# Shaping a minibinder against a Clostridium XRE-family regulator

The surface covered by the binder lay on the C-terminal helices of the target, an XRE-family helix-turn-helix DNA-binding transcriptional regulator from Clostridium. It was a long hydrophobic strip bordered by charged and polar side chains, and an 86-residue, three-helix minibinder was modelled against it. All structures and binding outcomes here came from computation, and none was measured experimentally.

Target sequence: MSANKLLGLKIKNLRSSKSLELGIKITQSKLASELGISRSYLGDIESGRTKPSDEILNKLVTYFNVTLEYLLSEEPVEGNALKEDVYAKIPEEYSSKYKVTSRDVTRYMEEMKRSNEAFFLNDELNEDDKKEMLDLMSELFWKAKSINKEKRKKNK

Starting binder: FSEHQKAFLAQAYRLMRKMNKYALQVFKDFVVMVADSVIEDYKKYEGTMTPAQKKESEEFVAFLGAIHDLIEKVMAENAAAEAANQ

The predicted pose of the binder on its target:
């Protein structure tokens, strides 16, 4: 499979996953508008006929909250790749005690989006530093969630 | 604070020293949002919370306060260092 074809499939899958998260169909027209390109150009990108410019790649990184490495890697296309990564990072202390819902994961992704963008713009944080910061913030998020769910327990 | 909480603070401090003003502000806002969530829920449910639940919530909020204060300390240190280099 060509690199352009794999990238196009990843973008298409990310658009579909984002649609599920938002509960609104994100069409090629809607995504193209967000990227400042024509629907036809986005169609060519998703089909693998055309390689997106570096500017468009950076916008995709921001819009889907993924890494450029993921987009350009030879890793398999996964329809729920972002959610799977979040599930893997949920502390076992939380997941062993409480049901992890899609709403919990979506809320986590929303809260982390601003932090991901801020750390991307920080030149002195390397990729390991960014991961460490995000892991610390994840720990705080899930601990607060655990405390709040424990208070709400009734009739066991 | 617990040994884990002390290790957390040490790691956070090391990373904060590499963060620019915008990144520090975003992290501070996140910590405040997390603390507000726990505090708001505490006020809503305190009438039915056990003493252990109250203690856990209060200790976690105190820990979040320590993180918040550490962020402000780093921001102040950066501002002082910038002024000295003017």
């Amino acid at each position: 499979m060509s690199a352009n074809k794999l990238l196009g499939l990843k973008i298409k899958n990310l658009r579909s996953s984002k649609s599920l998260e938002l509960g609104i169909k994100i069409t090629q027209s809607k995504l193209a508008s967000e990227l400042g390109i024509s629907r036809s150009y986005l169609g060519d990108i998703e089909s693998g006929r055309t390689k997106p410019s570096d500017e468009i790649l950076n916008k995709l990184v921001t819009y889907f909250n993924v890494t450029l490495e993921y987009l350009l890697s030879e890793e398999p296309v996964e329809g729920n790749a972002l959610k799977e990564d979040v599930y893997a990072k949920i502390p076992e202390e939380y997941s062993s005690k409480y049901k992890v819902t899609s709403r919990d994961v979506t809320r986590y992704m929303e809260e982390m989006k601003r932090s991901n963008e801020a750390f991307f713009l920080n030149d002195e944080l390397n990729e390991d530093d960014k991961k460490e910061m995000l892991d610390l913030m994840s720990e705080l998020f899930w601990k607060a969630k655990s405390i709040n769910k424990e208070k709400r327990k009734k009739n066991k | 604070f617990s040994e884990h909480q002390k290790a957390f603070l040490a790691q956070a401090y090391r990373l904060m020293r590499k963060m620019n003003k915008y990144a520090l502000q975003v992290f501070k806002d996140f910590v405040v949002m997390v603390a507000d969530s726990v505090i708001e829920d505490y006020k809503k449910y305190e009438g039915t919370m056990t003493p252990a639940q109250k203690k856990e919530s209060e200790e976690f909020v105190a820990f979040l306060g320590a993180i918040h204060d550490l962020i402000e300390k780093v921001m102040a240190e950066n501002a002082a260092a910038e002024a000295a280099n003017q």

Residues numbered above 100 belong to the target, and all lower numbers refer to the binder. Each mutant was made from, and compared with, the best design up to that point, called the parent.

## 1. Met49→Ser and Ser57→Leu

This pair of mutations was predicted to be tolerated. Met49, in the loop after helix 2, had rested against the target's Lys151, and Ser57 in helix 3 had hydrogen-bonded to the same lysine. The shorter Ser49 hardly reached it, while Leu57, lacking a hydroxyl, only grazed Lys151 and Ile147. Neither original contact appeared essential, and the starting design remained the parent.

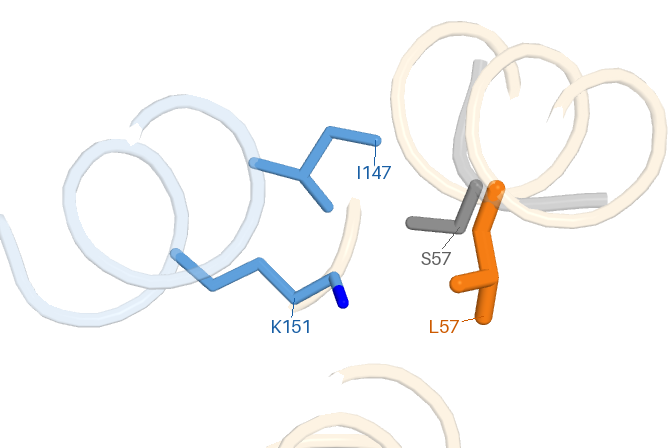
Ser57→Leu beside Ile147 and Lys151, with the old side chain in gray, the new one in orange and target residues in blue. The close-ups each come from a single predicted structure, whose polar contacts are dashed; the text counts only contacts that most of the models share.

## 2. Met19→Leu and Ser57→Thr

The mutant scored level with the parent and was not kept. Met19, in the loop between helices 1 and 2, lay against a hydrophobic patch formed by Phe119, Leu125 and Met133. Leucine, similar in size and character, reached all three. Thr57 exchanged the hydrogen bond to Lys151 for packing against Ile147.

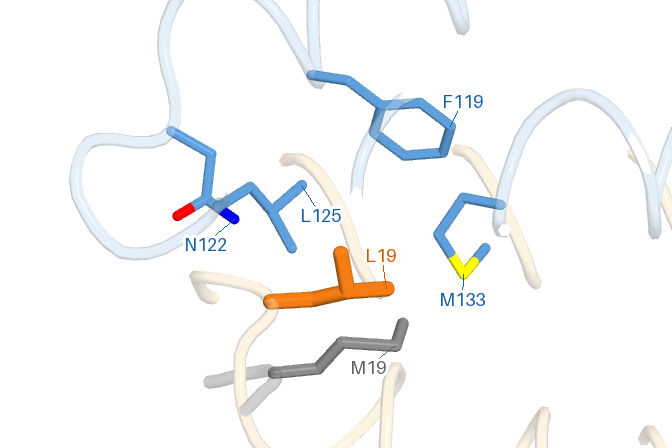
Met19→Leu with the target's Phe119, Asn122, Leu125 and Met133.

## 3. Phe30→Val and Tyr45→Asp

Together these mutations were expected to give a weaker binder, and they were discarded. From helix 2, the ring of Phe30 had spanned Glu111, Met112, Met137 and Leu140, whereas valine only brushed Glu111 and Ser115. Further along that helix, Asp45 gave up the tyrosine's packing against Arg152. The loss of central hydrophobic packing was a plausible cause, but the two effects were not separated.

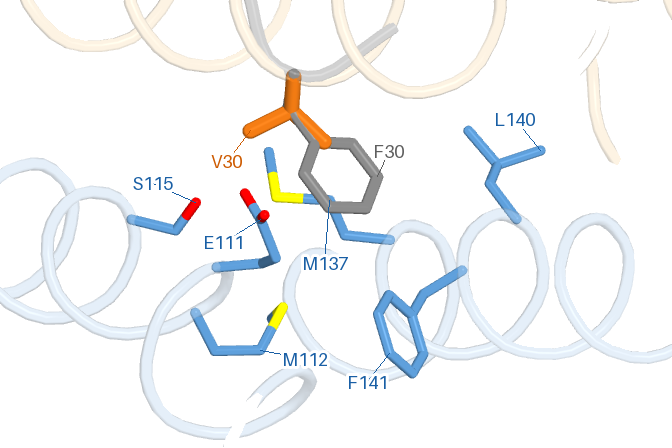
Phe30→Val with the target's Glu111, Met112, Met137 and Leu140.

## 4. Gln11→Glu, Lys18→Val and Gln53→Asn

The three mutations were predicted to be harmless, though they brought no gain and were dropped. In helix 1, Glu11 replaced a hydrogen bond to Glu132 with a close approach of like charges, and Val18 lost the lysine's salt bridge to Asp129. In helix 3, Asn53 no longer hydrogen-bonded to the backbone of Glu150. Such polar contacts may have been worth little because water competes for them.

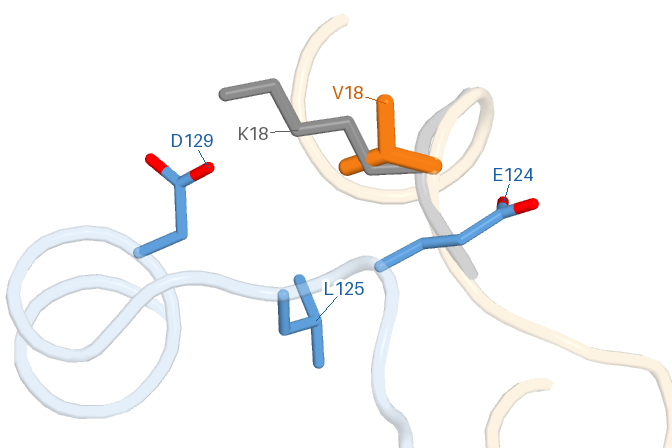
Lys18→Val with the target's Glu124, Leu125 and Asp129.

## 5. Phe8→Gln, Met19→Phe and Asp41→Glu

No real change in binding was predicted, so the parent stood. Phe8 in helix 1 had leaned on Leu136, Glu139 and Leu140; glutamine kept the Leu136 contact and hydrogen-bonded to Glu139. Phe19 covered the same three hydrophobic residues as methionine. Glu41 in helix 2 preserved the aspartate's packing against Asn148 and its salt bridge to Arg152.

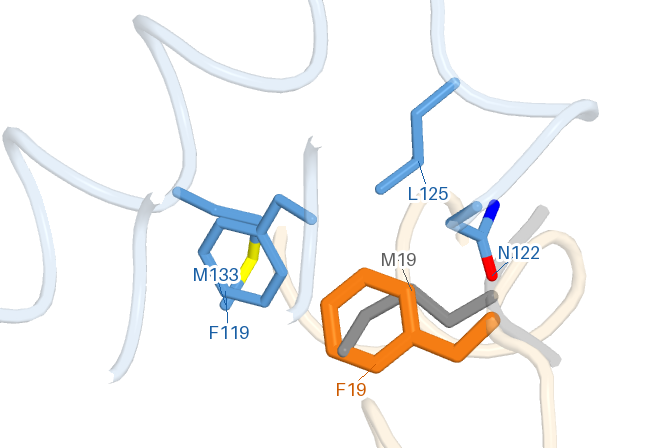
Met19→Phe with the target's Phe119, Asn122, Leu125 and Met133.

## 6. Asp29→Asn and Ser57→Gly

This mutant scored about the same as the parent and was set aside. Position 29 in helix 2 had no lasting contact with the target in either form. Gly57 lost the hydrogen bond to Lys151, as leucine and threonine had, again suggesting that the interface could do without it.

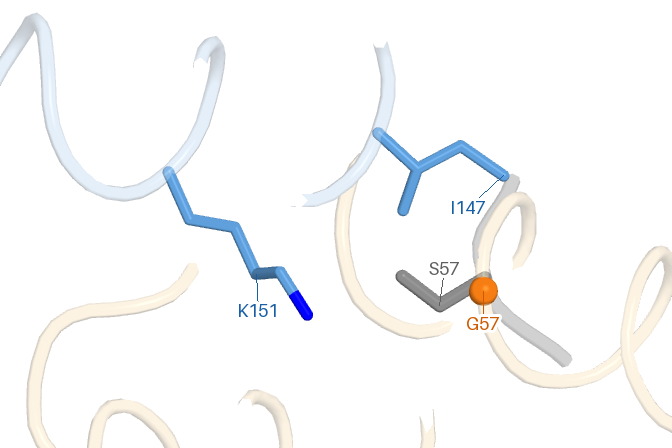
Ser57→Gly with the target's Ile147 and Lys151.

## 7. Phe8→Gln and Val34→Leu

The combination was predicted to be advantageous and became the new parent. Val34 in helix 2 had scarcely reached Leu140 and Ala144, but the longer leucine settled against both and against Phe141. Gln8 again hydrogen-bonded to Glu139. Because Gln8 had also appeared in the neutral mutant 5, better filling of the hydrophobic strip by Leu34 was the likelier explanation, although it was not tested alone.

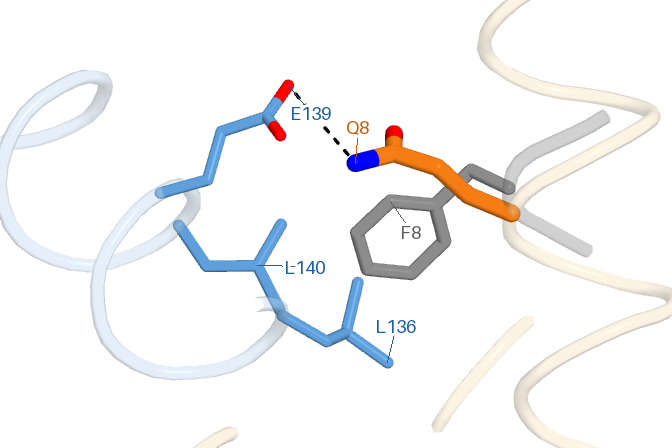
Phe8→Gln with the target's Leu136, Glu139 and Leu140.

## 8. Tyr22→Arg, Ala23→Ser and Ser37→Asp

With these three mutations in helix 2, the design was expected to be a stronger binder, and all were carried forward. Ser23 kept the alanine's contact with Phe119, and its small polar side chain added hydrogen bonds to Asn122 and the backbone of Ala118. Asp37 formed a salt bridge with Arg107 and held Asn148, the serine's former partner, through a backbone hydrogen bond. Arg22 stayed against Ala118 but lost the tyrosine's contact with Leu121. The new polar pairings probably helped, though their individual shares were unknown.

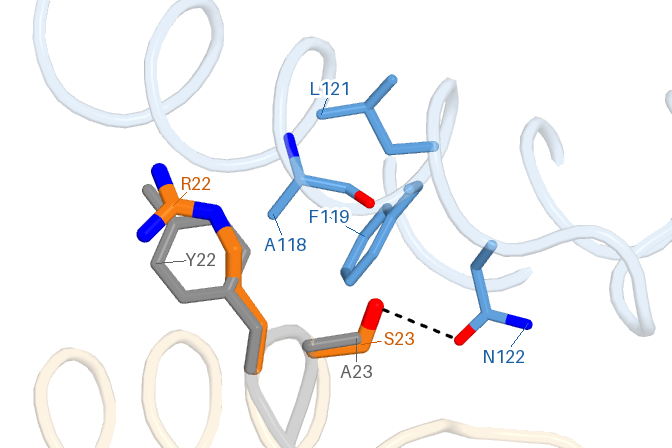
Ala23→Ser and Tyr22→Arg with the target's Ala118, Phe119, Leu121 and Asn122.

## 9. Lys18→Arg, Asp41→Leu and Phe63→His

These mutations were predicted to be tolerated, without earning a place in the parent. Arg18 retained the positive charge, the salt bridge to Asp129 and the backbone hydrogen bond to Asn122. Leu41 still touched Asn148 but could not form a salt bridge with Arg152, and His63 in helix 3 largely withdrew from Leu140. Both lost contacts seemed dispensable.

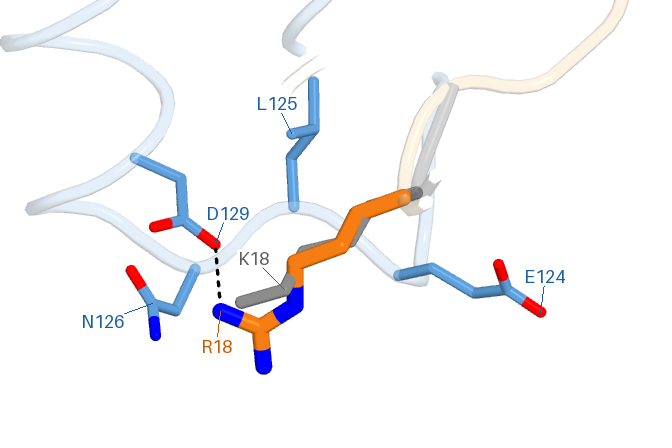
Lys18→Arg with the target's Glu124, Leu125 and Asp129.

## 10. Gln11→His, Lys18→Glu and Ser23→Leu

The mutant scored below the parent and was rejected. His11 maintained the hydrogen bond to Glu132. Glu18, however, brought a negative charge to the acidic region around Glu124 and Asp129 and contacted only Leu125. Leu23 lay against Ala118, Phe119 and Asn122 without the serine's hydrogen bonds, and nearby Asn20 lost its hold on Asn122. Since a neutral valine had been accepted at position 18, charge repulsion or disruption around position 23 seemed more likely than the missing salt bridge alone.

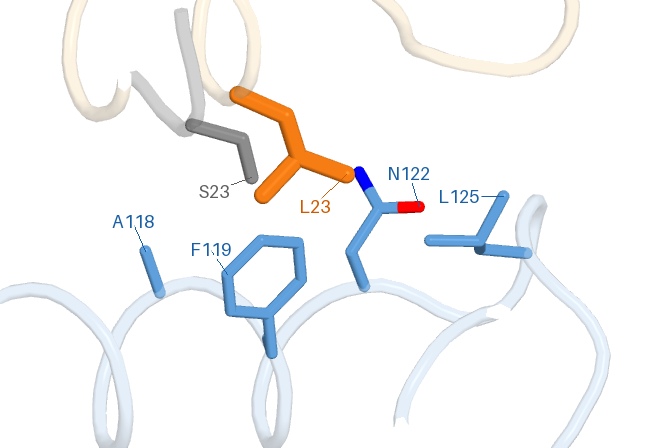
Ser23→Leu with the target's Ala118, Phe119, Asn122 and Leu125.

## 11. Met19→Phe and Asp41→Glu

In the current parent, this pair was predicted to be harmless but no improvement, and it was not retained. As in mutant 5, Phe19 covered Phe119, Leu125 and Met133, and Glu41 reproduced the contacts with Asn148 and Arg152. Each replacement preserved the chemistry of its site.

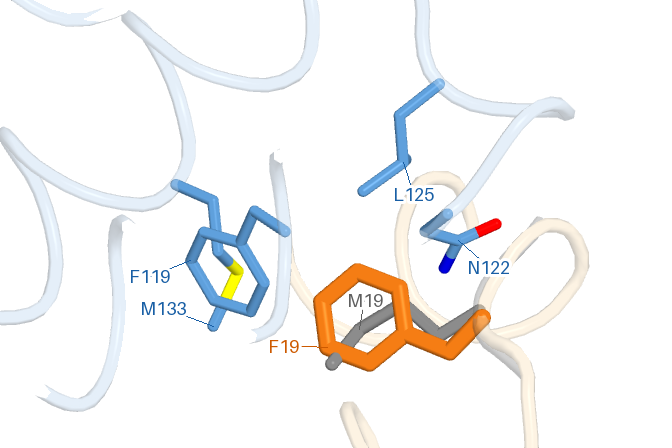
Met19→Phe with the target's Phe119, Asn122, Leu125 and Met133.

## 12. Phe30→Asn and Phe60→Asp

These mutations were predicted to be severely damaging and were discarded. Asn30 hydrogen-bonded to Ser115 and still touched Met137, but lost Glu111, Met112 and Phe141. Phe60 in helix 3 had covered Leu140, Lys143, Ala144 and Ile147, of which aspartate reached only Ile147. Replacing two large rings with small polar groups probably left much of the hydrophobic strip unfilled, a loss that a new hydrogen bond could not repay.

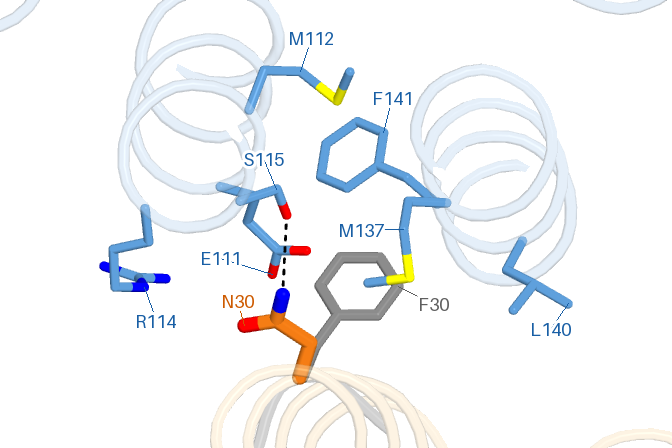
Phe30→Asn with the target's Glu111, Met112, Ser115, Met137 and Phe141.

## 13. Phe30→Tyr and Leu34→Trp

The mutant scored on a par with the parent, which was retained. Tyr30 lay against Glu111, Arg114 and Met137, leaving Met112 and Phe141. Trp34 gave up Ala144 but packed against Met137, Leu140 and Phe141 and hydrogen-bonded to Glu111. In contrast to the small residues tried at position 30, these aromatic side chains apparently kept the strip covered between them.

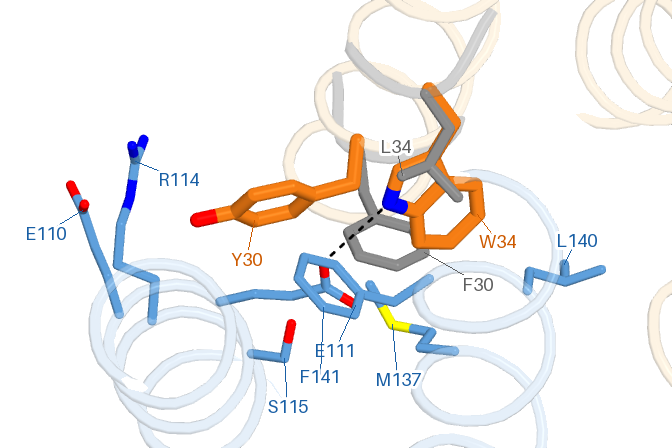
Phe30→Tyr and Leu34→Trp with the target's Glu111, Arg114, Met137, Leu140 and Phe141.

## 14. Leu15→Asn, Met19→Val and Tyr45→Asp

A much weaker binder was expected from this combination, and it was rejected. Asn15 in helix 1 stayed against Asp129 and Met133 and hydrogen-bonded to Glu132, but put a polar amide where leucine had met the methionine. The short Val19 no longer reached Met133, and Asp45 again lost Arg152. Poorer hydrophobic burial of Met133 was one reasonable explanation, although Asp45, shared with mutant 3, may also have contributed.

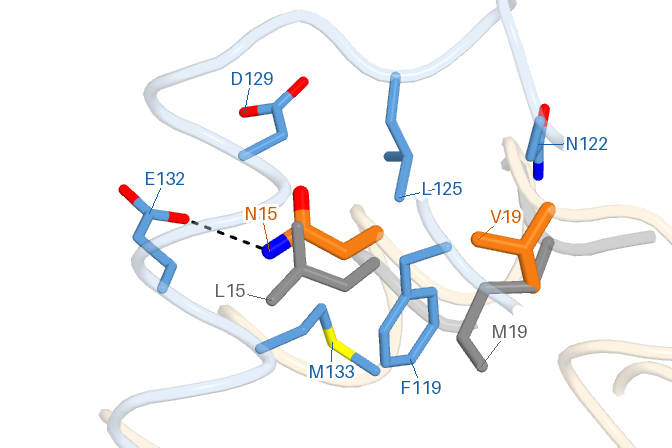
Leu15→Asn and Met19→Val with the target's Phe119, Leu125, Asp129, Glu132 and Met133.

## 15. Lys18→His, Met19→Gln and Val26→Ser

This set was predicted to be very harmful and was not kept. His18 made no persistent contact with the target. Gln19, close to methionine in length but polar, retained Leu125 while losing Phe119 and Met133. In helix 2, Ser26 only skimmed Ser115 and Ala118, against which valine had packed. Position 19 seemed to need both reach and hydrophobic character, though the accompanying mutations prevented firm attribution.

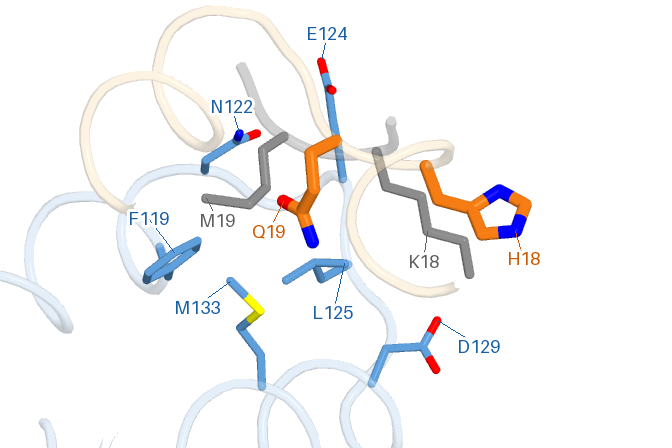
Met19→Gln and Lys18→His with the target's Phe119, Glu124, Leu125, Asp129 and Met133.

## 16. Phe1→Met, Asp41→Glu and Gly65→Ala

The three mutations were predicted to be helpful and were adopted. Neither position 1, at the N-terminus, nor position 65, in helix 3, had a sustained target contact before or after. Glu41 kept the same partners, Asn148 and Arg152, and had already appeared in two neutral mutants. The contacts therefore did not explain the gain. Alanine favors helices more than glycine does, so it may have steadied the binder's own fold.

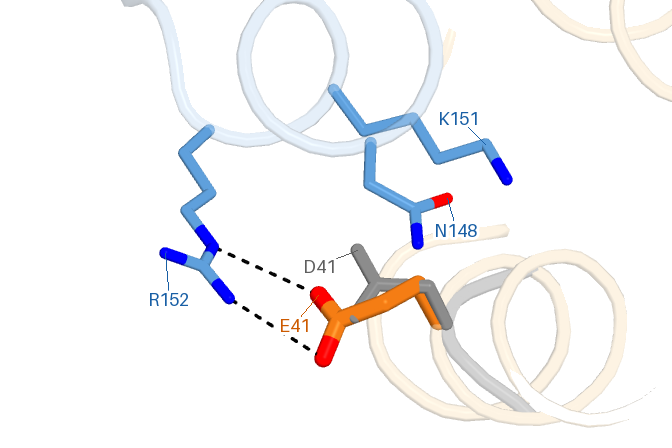
Asp41→Glu with the target's Asn148, Lys151 and Arg152.

## The resulting design

Mutant 16 was the best design overall. It scored far above the starting binder, with a confidently predicted interface, and carried Phe1→Met, Phe8→Gln, Tyr22→Arg, Ala23→Ser, Val34→Leu, Ser37→Asp, Asp41→Glu and Gly65→Ala.

Final binder: MSEHQKAQLAQAYRLMRKMNKRSLQVFKDFVVMLADDVIEEYKKYEGTMTPAQKKESEEFVAFLAAIHDLIEKVMAENAAAEAANQ

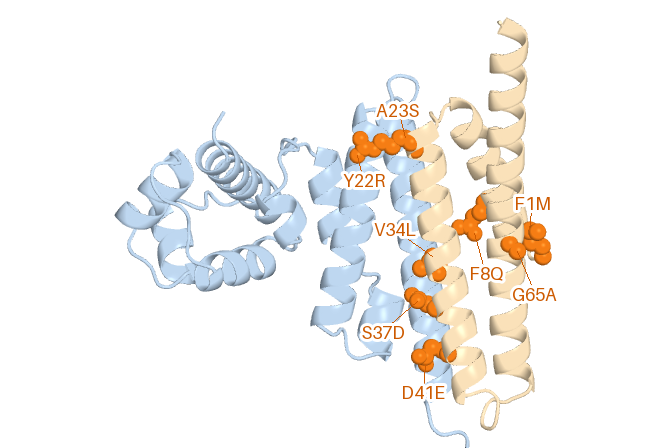
The final complex, with the target in pale blue, the binder in pale orange and side chains that differ from the start as orange spheres.

## What the predictions favored on this target

The predictions favored large hydrophobic side chains along the strip from Met112 and Met137 to Ile147: an aromatic ring at binder position 30, leucine at 34 (or tryptophan alongside Tyr30) and phenylalanine at 60. For the patch of Phe119, Leu125 and Met133, they favored methionine, leucine or phenylalanine at 19, with Leu15 beside it and Val26 against Ala118.

At the borders, the higher-scoring designs carried complementary polar groups: Ser23 for Asn122 and the Ala118 backbone, and Asp37 for Arg107. Positions 8, 11, 41, 53 and 57 accepted replacements more readily.

The changes to avoid, all inferred from combined mutations, were small or polar residues at 15, 19, 26, 30 and 60, an acid at 18 near Asp129, leucine in place of Ser23 and aspartate in place of Tyr45. Several polar contacts could be surrendered at little predicted cost, whereas the largest losses all involved removing hydrophobic side chains from the interface.